# Fitting a nanobody to a PIN-family toxin

Let's begin with the surface our nanobody covered: two helical stretches and their neighbouring loops, where hydrophobic side chains lay among polar and charged ones. The target was the PIN-family toxin component of a toxin-antitoxin system from Pseudomonadota.

Target sequence: MRIVVDTNVFVSAALKDKSLPSIALHLTTQRAVLLKSVATEKQLLEVIARPYLASLIAAATSDWFKQLMAKAELVSITEKIAACRDTTDDKFLELAVNGHADFILTGDADLLVLNPFRGIPIVAPATFVQGASR

Starting nanobody: QVQLQESGGGLVQAGGSLRLSCAASGSTFSEASLGWYRQAPGKEREFVATITSDGYTAYADSVKGRFTISRDNAKNTVYLQMNSLKPEDTAVYYCAVFELGRGGGGFFYRYWGQGTQVTVSS

Here is the predicted structure of the unmutated complex.
């Protein structure tokens, strides 16, 4: 199982432990290979280092995210994707396609509206935790 | 593949306690993440609690502070200790295993037990 996780899921999980994003992140990272690109790793590390967020995020959580990134599989981006209304989100689609992801975890409506993208499911944390019992 | 069997349900007065058990057989239990869900008549199944293989636990807001999930990997069993029970906790309780599945979408699966009835009288 190979997964892409939107930076905003990490941030939401860090700001409120035991929330649906936090639960989804814990469930997925226990059993799946987390994918990263140079761009997605850089974005995550820069975002959690911002002074405002760094003051709100527990050190243990920041260390956990750094450990997840260290263990993540680095994917080279050879095919570019231009599909999102916000083009800065295209990096998650690029990562998923180039890395052969099994799904993308995101709460971002601009990504969710594209579900499924080239057969790759785009799943919200709430759907993963609460609504996956079909 | 995992087979799940819940037990420990029953009738209890409001304010009472029950301990549910879920015995798992088959696949590697110690690497699995498990959860409890419940379904009241005419309602959709809802999340109650989860425990990961490394011991992270989380709960639905409606049960926080009253319910405790735990696991015993030696016995391949997950437990739900339910204290301070309320009539609105009345439901069939299901044990679930998160199994990341294969298939066209790479979507996740949950394997479900048969359920155990919990009835809380006022």
């Amino acid at each position: 199982m190979r997964i892409v996780v939107d930076t905003n899921v990490f941030v939401s999980a860090a700001l409120k432990d035991k929330s649906l994003p936090s639960i989804a992140l814990h469930l997925t990272t226990q059993r799946a290979v987390l994918l990263k690109s140079v761009a997605t790793e850089k974005q995550l590390l820069e975002v959690i280092a911002r002074p405002y967020l760094a003051s709100l995020i527990a050190a243990a959580t920041s260390d956990w995210f750094k450990q997840l990134m260290a263990k993540a599989e680095l994917v080279s981006i050879t095919e570019k994707i231009a599909a999102c209304r916000d083009t800065t989100d295209d990096k998650f689609l690029e990562l998923a396609v180039n890395g052969h992801a099994d799904f993308i975890l995101t709460g971002d409506a601009d990504l969710l509206v594209l579900n499924p993208f080239r057969g790759i499911p785009i799943v919200a944390p709430a759907t993963f935790v609460q609504g996956a019992s079909r | 593949q995992v087979q799940l069997q819940e037990s420990g349900g029953g009738l209890v007065q409001a304010g009472g306690s029950l301990r549910l058990s879920c015995a798992a057989s088959g696949s590697t239990f110690s690497e699995a993440s498990l959860g409890w869900y419940r379904q009241a008549p005419g309602k959709e199944r809802e999340f109650v609690a989860t425990i990961t293989s490394d011991g992270y636990t989380a709960y639905a807001d409606s049960v926080k502070g009253r319910f405790t999930i735990s696991r015993d990997n030696a016995k391949n069993t997950v437990y739900l200790q339910m204290n301070s029970l309320k009539p609105e906790d009345t439901a069939v309780y299901y044990c679930a295993v998160f199994e990341l599945g294969r298939g066209g979408g790479g979507f996740f699966y949950r394997y479900w037990g048969q359920g155990t009835q919990v009835t809380v009288s006022s």

Every structure and binding effect here was computed, not measured. A script chose the changes, applying each set to the best design so far, the incumbent. Numbering runs sequentially along each chain, without an antibody scheme.

## 1. E31D and F107P

The variant with E31D and F107P gave a predicted affinity gain and became the incumbent. In CDR3, F107 had rested on the target's V123; proline kept that contact and added F103 and P121. In CDR1, position 31 only grazed the target's R31, before and after. Elsewhere, binder Y56 gained target I23, while binder R110 left target A132. Proline's compact ring may have suited its hydrophobic patch, but neither change was tested alone.

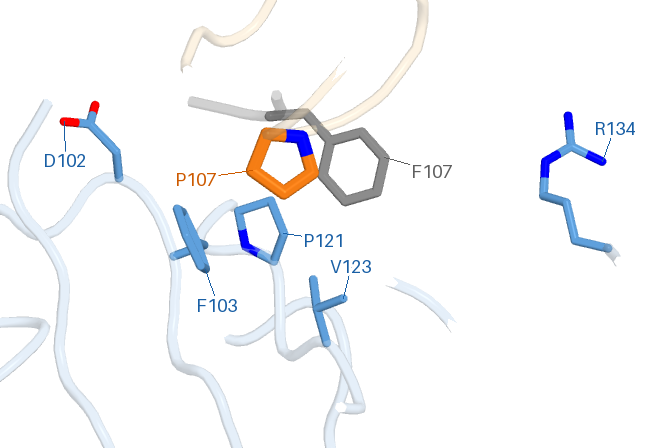
F107P near target F103, P121 and V123, with the old side chain gray, the new one orange and target residues blue. Dashes in these pictures mark polar contacts in a single prediction; the text follows the consensus of the predictions, so the two can differ.

## 2. T28N

A quick look at T28N suggested no effect on predicted binding, so the incumbent stayed. Neither threonine nor asparagine at this CDR1 position kept in touch with the target, which probably made the swap easy to absorb.

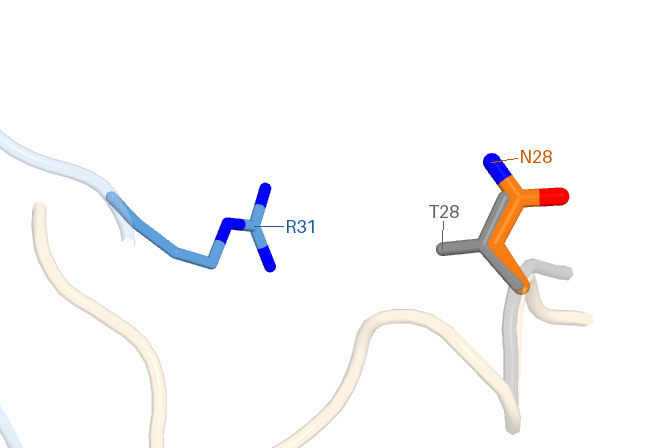
T28N, shown with target R31.

## 3. G101A

Modelled against the target, G101A showed essentially no change in affinity and was not kept. This CDR3 glycine had only brushed the target's M1, and alanine's extra methyl group did no more.

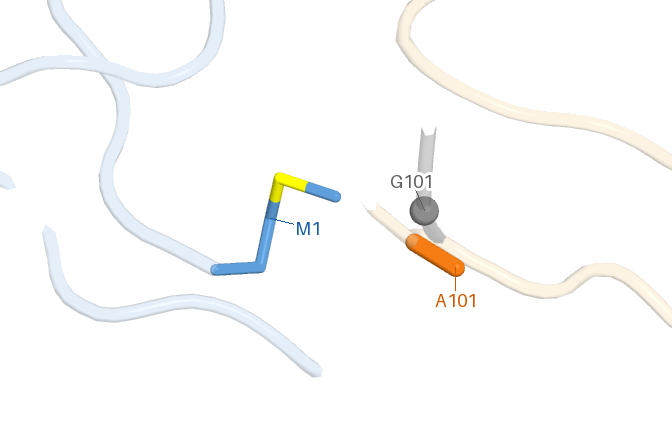
G101A beside target M1.

## 4. L100Y and R110Y

With L100Y and R110Y installed, the nanobody was predicted to be a far inferior binder, and the incumbent stood. In CDR3, L100 had lain against the target's M1, R31 and F128, while R110 hydrogen-bonded to the backbone of its F128 and V129. The variant could not be placed reliably. Tyrosine might have crowded the first site or missed arginine's bonds at the second.

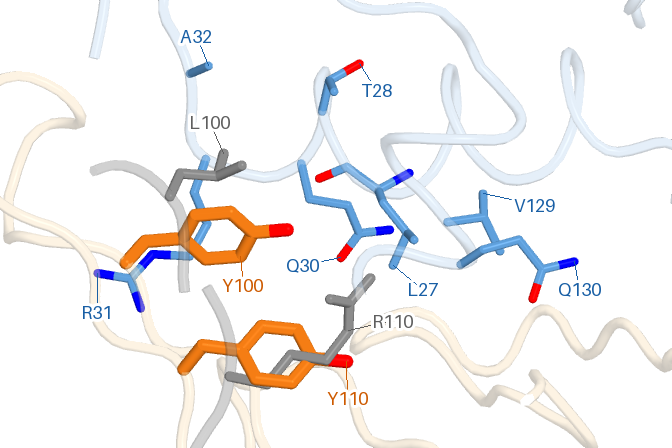
L100Y and R110Y overlaid on the earlier pose, near target L27, R31 and V129.

## 5. R102H and R110L

Next came R102H and R110L; binding dropped sharply, per the model, and both were discarded. R102 in CDR3 had formed a salt bridge and a backbone hydrogen bond with the target's D102. Histidine is shorter and mostly neutral, and leucine's side chain cannot donate the hydrogen bonds that R110 did. Either loss could have mattered, but no trustworthy pose emerged to tell us.

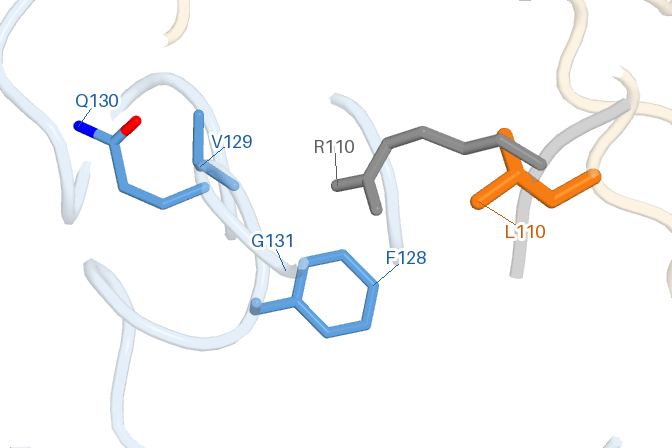
R110L superimposed on the earlier pose, beside target F128 and V129.

## 6. Y56Q and L100Y

The Y56Q and L100Y variant was a much weaker predicted binder than the incumbent, which remained. Y56 in CDR2 had nestled against the target's K18, I23 and H26 and hydrogen-bonded to its S22. Glutamine can form hydrogen bonds but lacks that broad ring. The new contacts were uncertain, and L100Y, again part of a large loss, may have shared the blame.

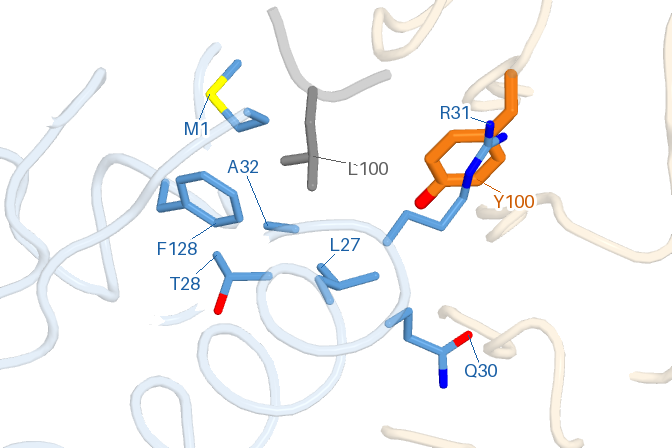
L100Y laid onto the earlier pose, among target M1, R31 and F128.

## 7. A58P and R110K

Pairing A58P with R110K brought a large predicted affinity loss, leaving the incumbent in place. Proline in CDR2 touched the target's K18 and I23, as alanine had. Lysine kept the bond to the target's F128 backbone but traded V129 for G131. Binder S53 lost its bond to target Q30, although binder D54 and Y56 gained contacts. These modest shifts did not readily explain so large a fall.

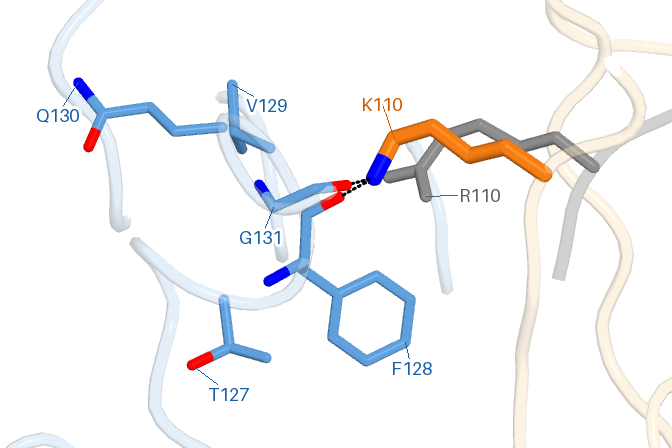
R110K alongside target F128, V129 and G131.

## 8. A58L

On a quick pass, A58L seemed to hurt predicted binding badly, and it was set aside. Alanine had fitted against the target's K18 and I23, whereas the leucine variant found no convincing placement. Since this change came alone, we can reasonably infer that there was little room for a larger side chain.

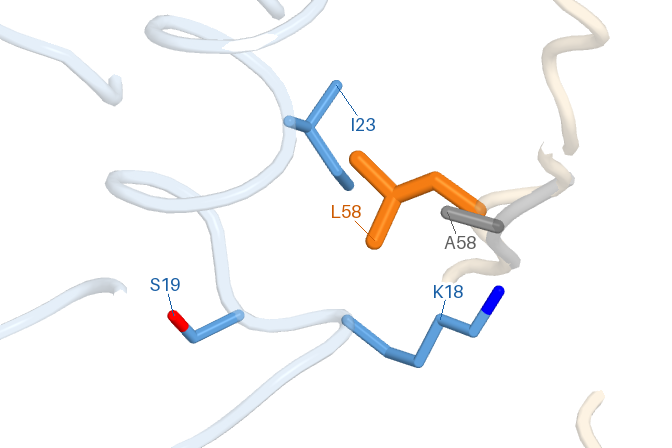
A58L overlaid on the earlier pose, with target K18, S19 and I23.

## 9. A58V and R102K

Assessed against the target, A58V with R102K showed a large loss in computed affinity and was dropped. Its binding geometry was unresolved. Branched valine may have crowded the target's K18 and I23, as suspected for leucine. Lysine preserved the positive charge, but perhaps not the geometry with which arginine had engaged target D102.

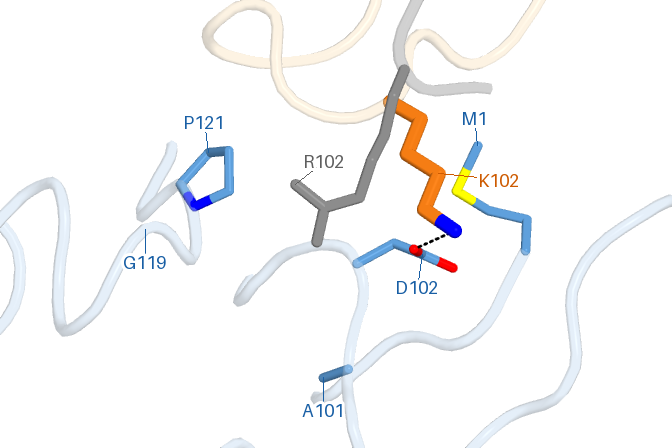
R102K with target M1, D102 and P121.

## 10. T57I and F98Y

Carrying T57I and F98Y, the nanobody proved an inferior binder in the model, so the incumbent held. Position 57 in CDR2 kept its backbone hydrogen bond to the target's K18, and position 98 in CDR3 still leaned on the target's L27. Binder D31, D54 and Y56 even gained interactions, so the contacts left this loss unexplained.

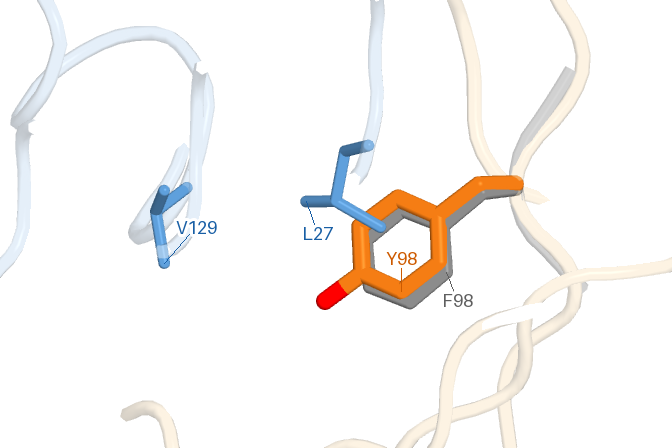
F98Y near target L27 and V129.

## 11. Y56R

Y56R was tried; modelled binding fell steeply, and tyrosine stayed. The variant had no dependable pose. Arginine removed the ring that had met the target's K18, I23 and H26, along with the hydroxyl bonded to its S22. Repulsion from target K18 was possible, but lost aromatic packing would also fit the earlier glutamine variant.

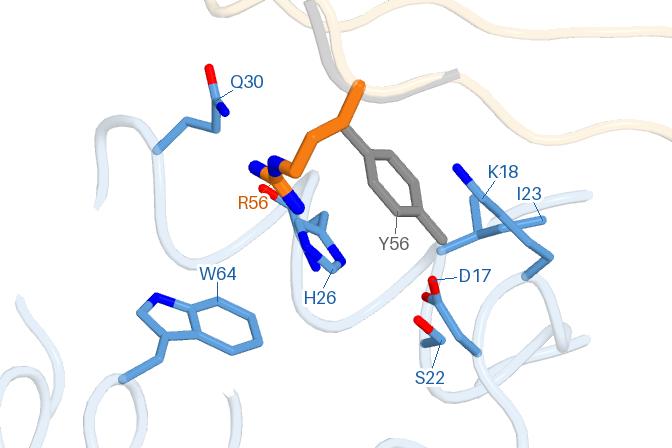
Y56R superimposed on the earlier pose, among target K18, S22, I23 and H26.

## 12. T52G and R110M

The T52G and R110M variant was predicted to bind far more weakly than the incumbent and was not kept. Glycine removed the CDR2 side chain that had rested on the target's Q30. Methionine offered length, but no side-chain donor for the backbone of target F128 and V129. With no reliable pose and neither change isolated, both remained suspects.

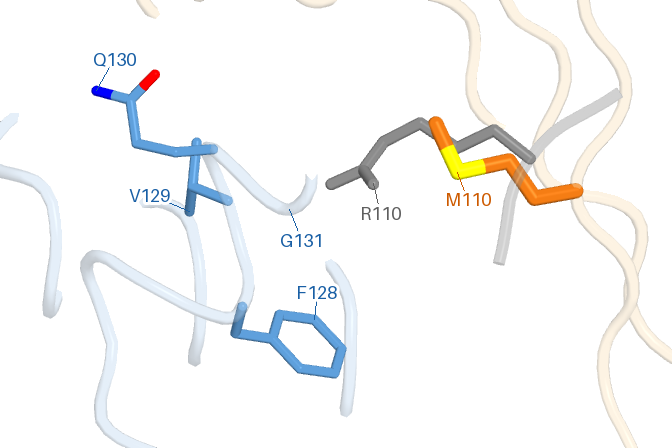
R110M laid onto the earlier pose, next to target F128 and V129.

## 13. T57D and E99D

T57D with E99D yielded a predicted affinity gain, giving us a new incumbent. D57 retained the backbone hydrogen bond to the target's K18 and added a salt bridge to it. Position 99 in CDR3 made no lasting target contact in either form. Binder P107 gained target F128, while binder F108 exchanged that residue for G131. Charge pairing was the visible explanation, though an indirect contribution from E99D could not be excluded.

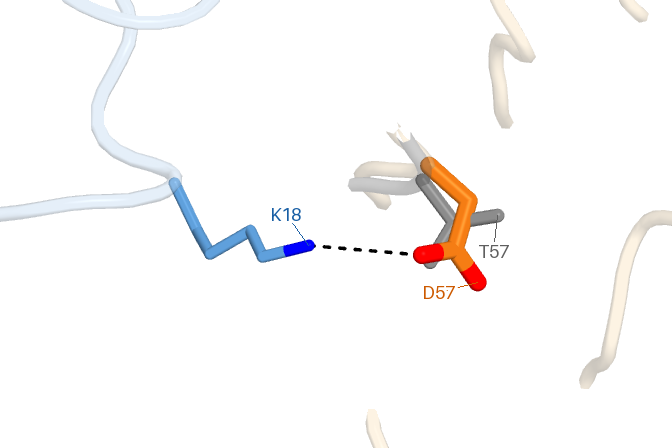
T57D beside target K18.

## 14. Y56E and F108W

A quick check of Y56E with F108W suggested serious harm to predicted binding, and neither went forward. Glutamate replaced the ring lying against target K18, I23 and H26. In CDR3, tryptophan enlarged a ring already fitted against target V123, T127, G131 and A132. No clear pose emerged, so lost packing and crowding were both plausible.

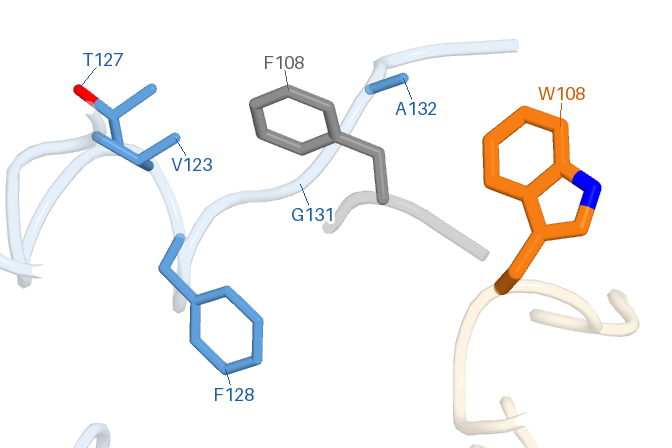
F108W overlaid on the earlier pose, with target V123, T127, G131 and A132.

## 15. F98Y

The F98Y variant was a stronger predicted binder than the incumbent and replaced it. Tyrosine sat on the target's L27 just as phenylalanine had, with no new hydrogen bond to explain the gain. The benefit may have been indirect: binder D31, P107 and F108 gained packing on target R31, P121 and F128, respectively, although binder D54 lost its bond to target Q30. Recall that F98Y had fared worse alongside T57I. That cast suspicion on the isoleucine, though the background had also changed.

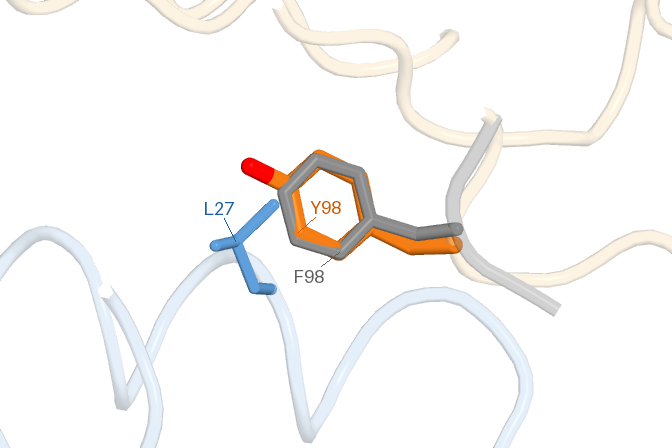
F98Y next to target L27.

## 16. S33T

With S33T in place, the nanobody came out as a far poorer predicted binder, so serine stayed. Both side chains at this CDR1 position merely skimmed the target's L27 and Q30. The contacts offered no explanation, though threonine's extra methyl group might have disturbed the loop.

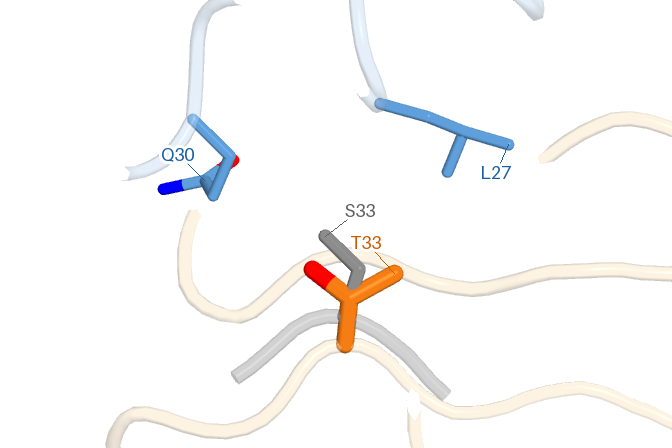
S33T near target L27 and Q30.

## 17. T50Y

When T50Y was tried, computed binding dropped heavily, and the incumbent stood. Threonine in CDR2 had lightly touched the target's I23 and L27; tyrosine pressed against L27. Binder Y56, Y98 and L100 gained contacts, but binder F108 lost target G131 and A132. Perhaps added bulk here shifted the fit farther along the interface.

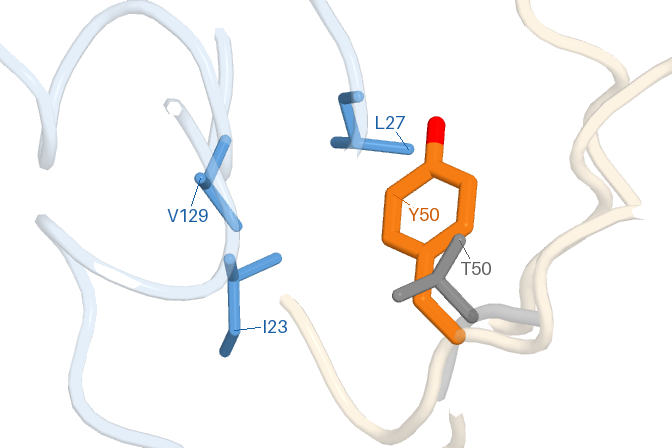
T50Y among target I23, L27 and V129.

## What this target wants from a binder

The best design was variant 15, carrying E31D, T57D, F98Y, E99D and F107P. It was predicted to bind far better than the starting nanobody, with a confidently modelled interface.

Final sequence: QVQLQESGGGLVQAGGSLRLSCAASGSTFSDASLGWYRQAPGKEREFVATITSDGYDAYADSVKGRFTISRDNAKNTVYLQMNSLKPEDTAVYYCAVYDLGRGGGGPFYRYWGQGTQVTVSS

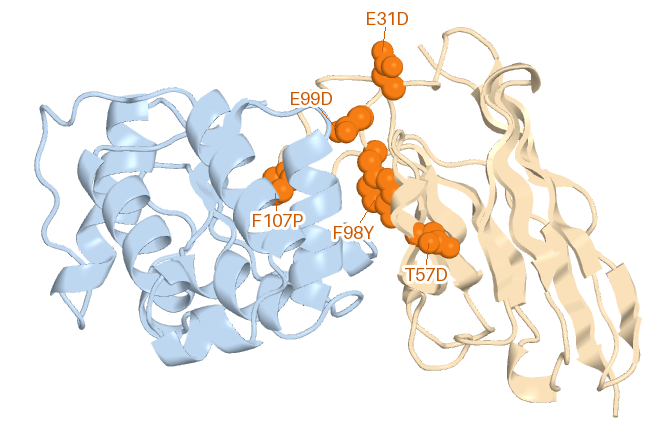
The final complex, with the target pale blue, the binder pale orange and side chains differing from the start as orange spheres.

So what should we take away? In CDR2, the predictions favored tyrosine at 56 against target K18, I23 and H26, a small alanine at 58, and T52 and S53 beside target Q30. Aspartates at binder positions 31 and 57 paired with target R31 and K18, though each arrived with another change. Framework Y37 and F47 held the target's V129 and Q130.

In CDR3, they favored tyrosine at 98 over target L27, with proline at 107 and phenylalanine at 108 around target V123 and F128. Arginine at 110 supplied hydrogen bonding to the target backbone; every variant replacing it fared far worse, although none isolated that change.

The predictions argued against removing the binder's ring at 56, against enlarging its small residues at 33, 50 and 58, and, more tentatively, against replacing its L100 or R102.